# Mutations in a nanobody designed against archaeal Rpo11

The target is Rpo11, a small subunit of the DNA-directed RNA polymerase of archaea; the sequence used may represent one domain of it. The site is a largely hydrophobic surface formed by two helices, adjacent strands and loops, and the chain ends. The binder is a 121-residue nanobody (VHH). All structures and effects described here are computed, and none rests on a binding measurement.

Target sequence: MPVKVLKNEGRELRLRISGESHTTLQLFRSRLNESKDVEYANYFQNHPDLDEPELYIRASEGKSAEKVFKRLCSDISKELSKLKL

Starting nanobody: QVQLQESGGGLVQAGGSLRLSCTYSGQTSSIGTMGWFRQAPGKERETVATILLVVDVTQYADAVKGRFTISRDNAKDTVYLEMNSLKPEDTAVYYCASGRGLFNLGGWDNWGQGTQVTVSS

A model of the two together, with the target as the first chain:
């Protein structure tokens, strides 16, 4: 799996993500921060040559950060399949 | 390095069933997508079924929808293709492949050696 869970505690999720471009991570950040189910999301990569990026999500009160992330991945996958000609 | 090993191919009569297995090993941490492909003699390799591992989203070629099912077992690092209601036109070498990242944007990086499926009428 290209996703390693560093923290998964209800409303908080911290992931290490491998094999994704900067553009994909920016898409995650943008989509997550537009969601009413997300209080805050961002990604971090200190040393591009040495470190894999990390994605952090804090879900809104009463929401699961893990469920929010999985729904986003499913949505993106479906959108990408529609672009296939 | 990622290694893929297919098994479960063989000869079966039309209307029969087979289950293919693909075990993956090596540096598998970045594998986000798995797929089954097939190639009949004189034809190009075609996609049969794919699975997005993070959420188990599957896609199927039209020719196999309703007959074939892709699935996985994370504990065994194995992906399956259950093939039911087999037809002579399903005769091909079946390949397992893996893709990097969450969405396989870079294409299929690793391939197995293939397993022959032959469906007799």

Numbering is sequential along each chain and follows no antibody scheme. Initially, the nanobody's CDR2 reaches target M1, K70 and C73 through V54 and V55. In CDR3, L102 lies against target P2, V3, E20 and F28, F103 against F28, C73, I76 and L80, and L105 against L80. Each trial mutates the nanobody and is compared with the parent, the best design up to that point.

## Trial 1: Q59R

Q59, on the CDR2 side, only grazes target S81. Replacing it with arginine leaves predicted affinity about the same, and the parent is kept. R59 lies against target K78, where any benefit of contact may be offset by the proximity of like charges.

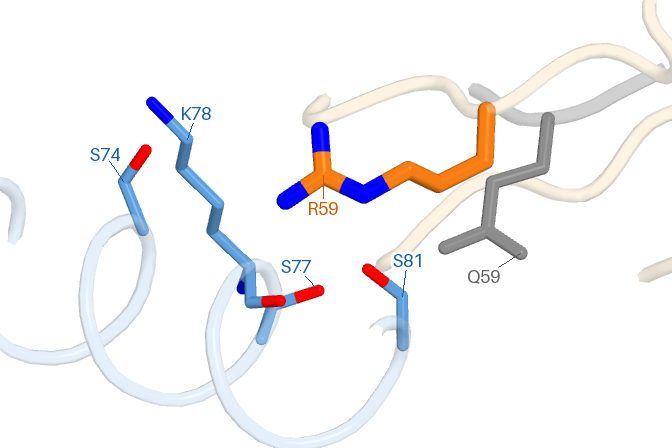
Q59R near target S74, S77, K78 and S81, with the old side chain in gray, the new one in orange and target residues in blue. Here and below, any dashes link polar atoms that lie close in one sampled model; the text goes by what most predictions agree on, which may be fewer bonds.

## Trial 2: I31T

I31 in CDR1 makes marginal contact with target M1 and P2. The predicted effect of threonine is neutral, so isoleucine stays. T31 is equally peripheral, while nanobody V55 gains contact with target C73. Little of the interface seems to depend on a hydrophobic side chain here.

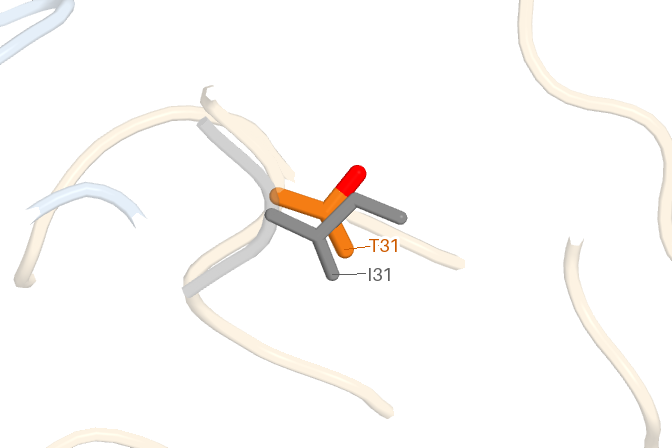
I31T, with no target residue near enough to be drawn.

## Trial 3: L52V, V54Y and G99R

In CDR2, L52 brushes target C73 and S77, and V54 rests on M1 and C73. G99 in CDR3 has no persistent target contact. Together the mutations are predicted to strengthen binding, and the variant becomes the parent.

Y54 reaches target V3, V5, L15 and F69, R99 hydrogen-bonds to the backbone of the terminal L85, and V52 only skims S77. Nanobody L53, V55 and V57 gain contacts with target M1, C73 and K70, respectively, while L102 loses its packing against P2 and E20. An aromatic ring plausibly suits the hydrophobic patch between strands and helix, but the three contributions cannot be separated.

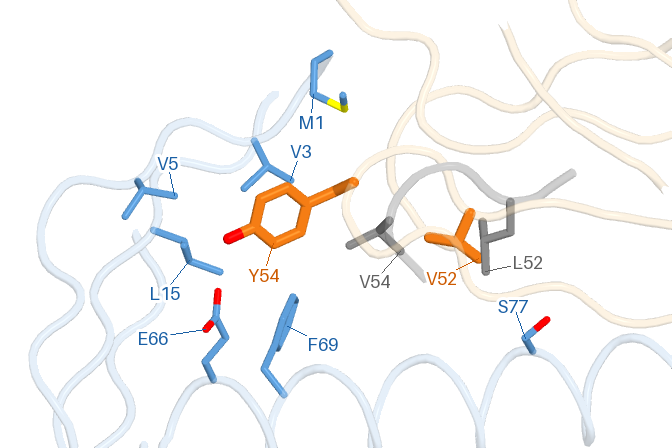
V54Y and L52V with target M1, V3, V5, L15, E66, F69 and S77.

## Trial 4: N104P

N104 in CDR3 lightly contacts target E20 and T24. With proline, computed binding goes down, and the mutation is discarded. P104 and L105 settle against target L80, and Y54 gains M1. However, nanobody F103 loses its backbone hydrogen bond to target E20, and L102 leaves F69. Proline restricts the backbone and lacks an amide hydrogen, which may disturb the fit of the loop.

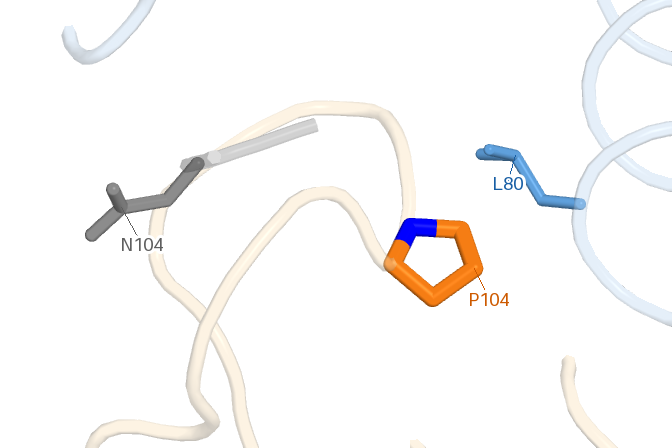
N104P beside target L80, with the old binder superimposed on the new pose.

## Trial 5: Y54K

Y54 covers target V3, V5, L15 and F69. Predicted affinity is far lower with lysine, so tyrosine is retained. The variant has no reliably modelled binding mode. Exchanging a broad ring for a flexible, charged chain probably leaves this nonpolar patch without a suitable partner.

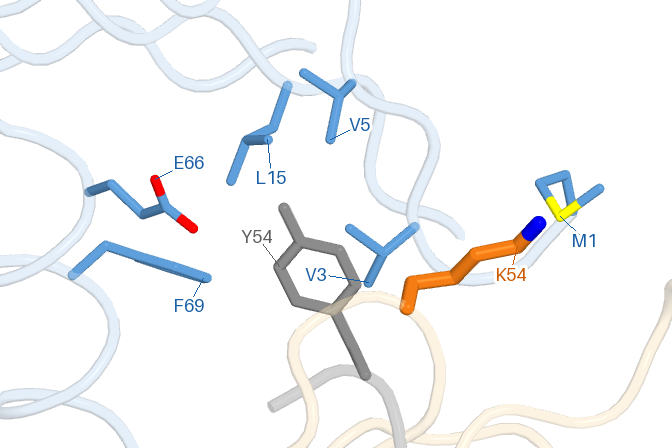
Y54K with target M1, V3, V5, L15, E66 and F69.

## Trial 6: I31L

I31 still sits at the margin, near target M1 and P2. Leucine is expected to hurt and is not adopted. L31 grazes only P2; nanobody V57 loses target K70, while Y54 gains M1 and L105 gains L80. These shifts do not clearly explain the result. Since threonine is tolerated in the starting design, CDR1 may prefer a β-branched residue here.

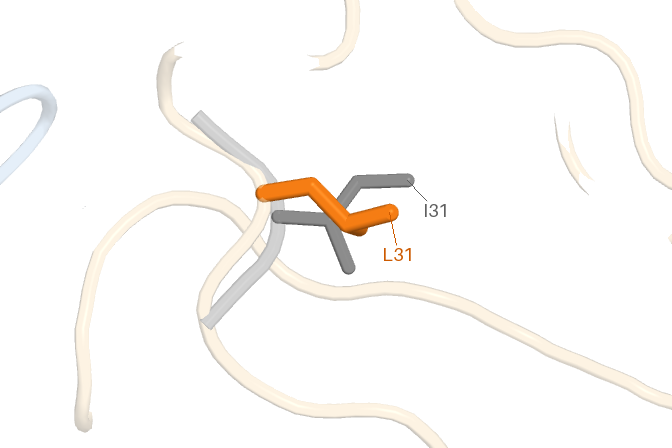
I31L, shown without target residues because none is close enough.

## Trial 7: V52Q

V52 has only a faint contact with target S77. The predicted effect of glutamine is negative, and valine remains. Q52 hardly reaches target C73, but its neighbors rearrange. Y54 trades target V3 and V5 for M1 and P2, L53 loses M1, and Q59 gains a hydrogen bond to the S74 backbone. The longer polar side chain may displace CDR2 and draw the tyrosine off its patch.

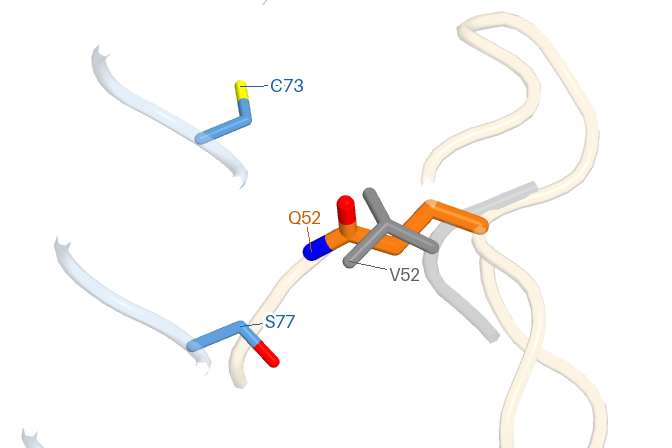
V52Q beside target C73 and S77.

## Trial 8: G32E, L53F and L105W

G32 in CDR1 lies at the edge of target P2, L53 in CDR2 rests on M1, and L105 in CDR3 brushes T23, T24 and L80. The combination is predicted to weaken binding greatly and is dropped. No dependable complex emerges. Each mutation adds bulk, so crowding is plausible, but none can be singled out.

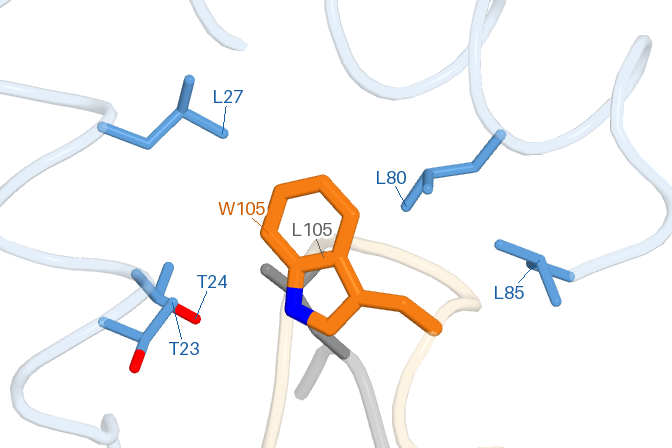
L105W with target T23, T24, L27, L80 and L85, the variant overlaid on the parent's pose.

## Trial 9: F103M

F103 in CDR3 lies against target F28, C73, I76, S77 and L80, with backbone hydrogen bonds to E20 and T24. Predicted affinity is higher with methionine, which is carried forward.

M103 keeps the hydrophobic contacts and the bond to E20, apart from giving up L80; it also retains S77 but loses the bond to T24. Nanobody N104 gains a backbone hydrogen bond to E20, Q59 bonds to the S74 backbone, and Y54 adds M1, while L102 loses V3. A flexible nonpolar chain may fit between the helices more easily than a rigid ring, letting the neighboring backbone settle against E20.

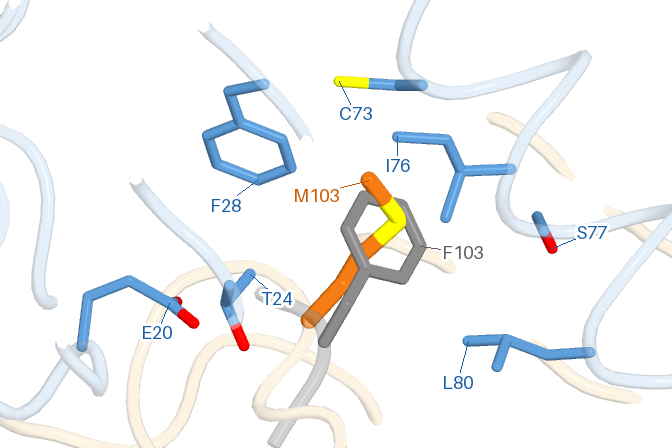
F103M among target E20, T24, F28, C73, I76, S77 and L80.

## Trial 10: G101Y

G101 in CDR3 passes close to target P2, S18, G19 and E20 with little direct contact. Computed binding goes down sharply with tyrosine, and glycine is kept. The variant cannot be placed on the target with confidence. There may be no room for a ring, or the loop may need a backbone conformation that glycine allows.

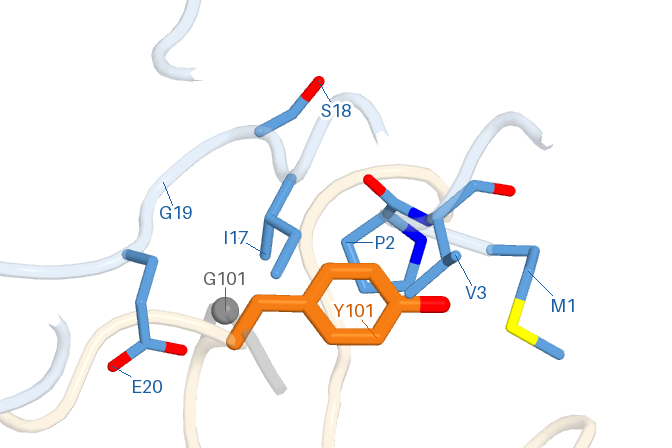
G101Y with target M1, P2, V3 and I17 through E20, the variant overlaid on the parent's pose.

## Trial 11: Y54L

Y54 now contacts target M1, V3, V5, L15 and F69. The predicted effect of leucine is strongly negative, and the parent stands. The modelled complex is again unreliable. Taken with Y54K, this suggests that hydrophobicity alone is insufficient and that the ring's reach or flat shape matters. The starting design does accommodate valine here, but with different neighbors and contacts.

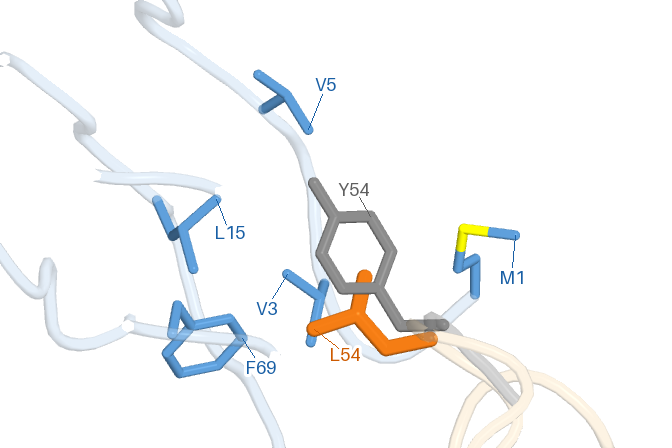
Y54L with target M1, V3, V5, L15 and F69.

## Trial 12: I31V, L53E and Y54T

I31 grazes target M1 and P2, L53 now only brushes M1, and Y54 spans the patch from M1 to F69. This set is expected to hurt severely and is rejected. No trustworthy interface is obtained. Loss of the tyrosine could suffice, given the single mutations at that position, although the charge at 53 or the change at 31 may contribute.

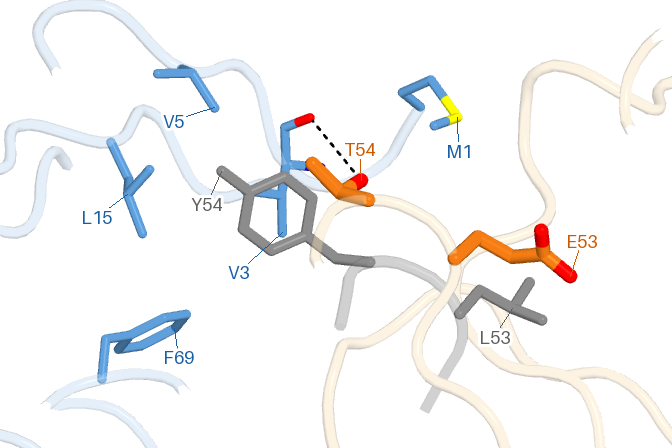
Y54T and L53E with target M1, V3, V5, L15 and F69.

## Trial 13: S30T

S30 in CDR1 makes slight contact with target P2. Threonine is predicted to strengthen binding and enters the parent. T30 rests against target S18. Its extra methyl group probably supplies packing at the rim of the site while the side chain stays small and polar.

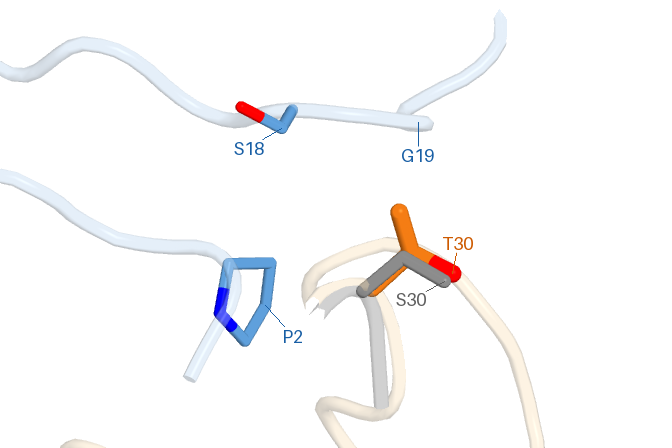
S30T near target P2, S18 and G19.

## Trial 14: S29Q, R100P and N104I

S29 in CDR1 shares a main-chain hydrogen bond with target M1. In CDR3, R100 lies against target G19 and hydrogen-bonds to its backbone, and N104 makes a backbone hydrogen bond to E20. Predicted affinity is much lower for the triple variant, which is set aside. Its position on the target is uncertain. Proline at 100 and isoleucine at 104 could both disturb how CDR3 meets the G19–E20 loop, but no mutation is isolated.

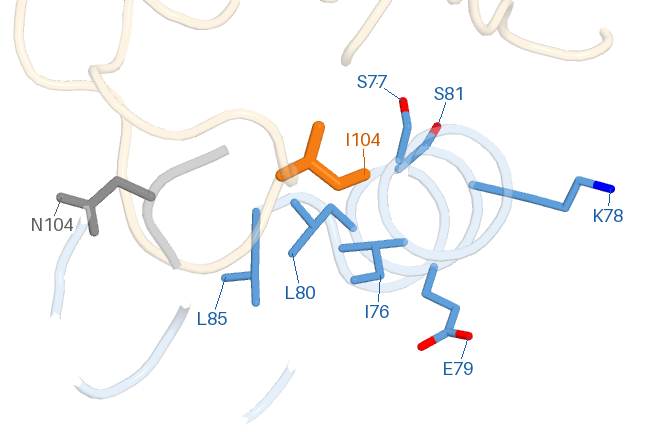
N104I with target I76 through S81 and L85, the variant overlaid on the parent's pose.

## Trial 15: S29D

S29 contacts the target through its main-chain bond to M1. With aspartate, computed binding is essentially unchanged, and serine stays. D29 lacks that bond and only skims target M1 and P2, suggesting that the bond contributes little or that its loss is compensated.

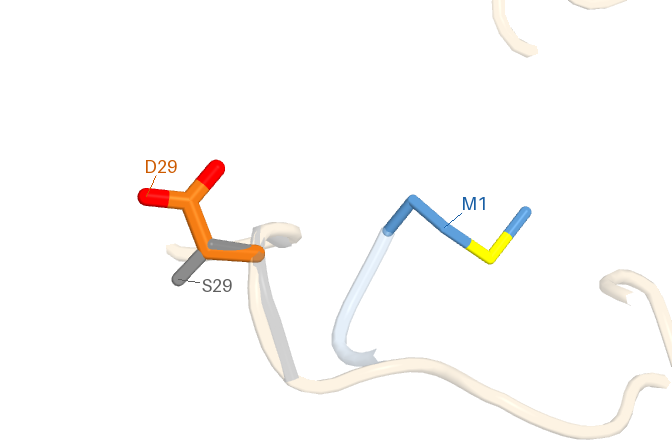
S29D beside target M1.

## Trial 16: Y54L, R100K and W108Y

Y54 contacts target M1, V3, V5 and F69, R100 lies against and hydrogen-bonds to G19, and W108 in CDR3 rests on L85. The joint predicted effect is strongly negative, so the parent is unchanged. No convincing binding mode is found. Y54L alone has a similar effect in an earlier parent, so little can be inferred about the two conservative CDR3 mutations.

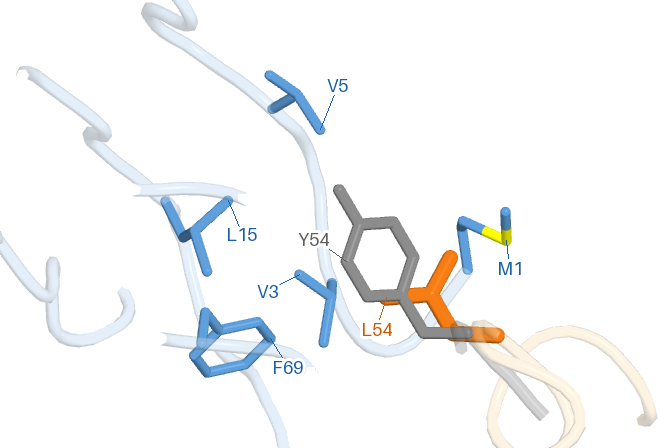
Y54L, one of this variant's mutations, with target M1, V3, V5, L15 and F69.

## Trial 17: V57T

V57 in CDR2 lies along the target helix at K70, C73 and S74. Threonine is predicted to weaken binding and is not kept. T57 contacts and hydrogen-bonds to S74 but leaves K70 and C73, and nanobody V55 loses target F69. Elsewhere, L102 gains V3 and I17, and N104 bonds to S21. The new interactions apparently do not repay the lost nonpolar packing along the helix.

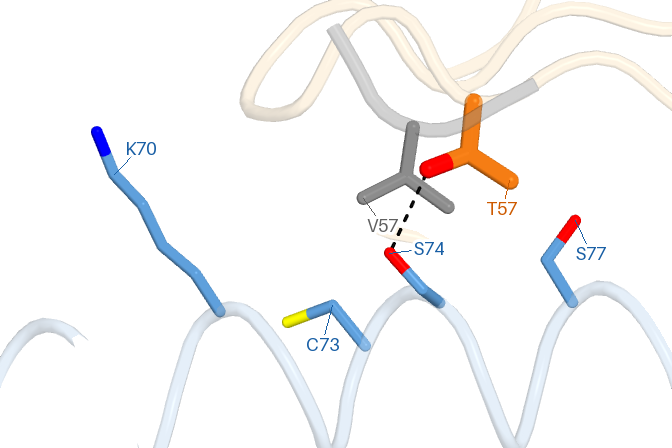
V57T with target K70, C73, S74 and S77.

## The final design

The best design is the variant from trial 13, carrying S30T, L52V, V54Y, G99R and F103M. Its predicted affinity is far higher than that of the starting nanobody, and its interface is modelled with confidence.

Final nanobody: QVQLQESGGGLVQAGGSLRLSCTYSGQTSTIGTMGWFRQAPGKERETVATIVLYVDVTQYADAVKGRFTISRDNAKDTVYLEMNSLKPEDTAVYYCASRRGLMNLGGWDNWGQGTQVTVSS

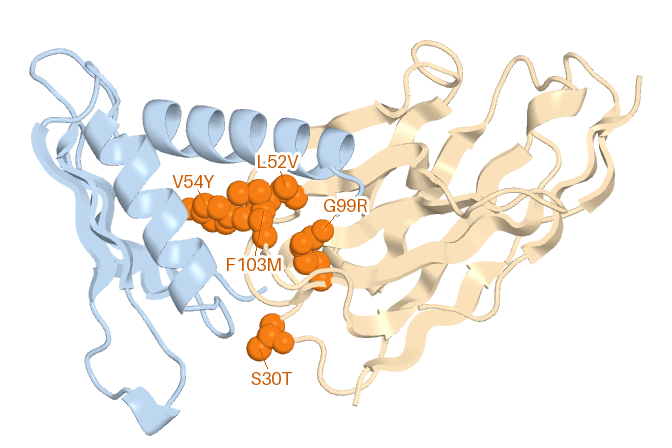
The final complex, with the target in pale blue, the nanobody in pale orange and side chains that differ from the start as orange spheres.

## What the target wants from a binder

The predictions favor a hydrophobic center shared between CDR2 and CDR3. Nanobody position 54 is best served by tyrosine over target M1, V3, V5 and F69. Small nonpolar residues at 55 and 57 follow the helix from target F69 to S74. L102 and a flexible methionine at 103 cover target F28 and C73, while L105 meets T23, T24, L27 and L80.

Polar contacts surround this center. The backbone of nanobody residues 102 to 104 bonds to target E20, and Q59, R99 and R100 bond to the backbone of target S74, L85 and G19, respectively. At the rim, threonine is favored over serine at 30. The individual value of R99, R100 and W108 remains untested.

The predictions argue against lysine or leucine at 54, polar replacements at 52 and 57, leucine at 31, a bulky ring in place of G101, and proline at 104. They favor keeping the tyrosine and the helix packing in place over adding a hydrogen bond at their expense.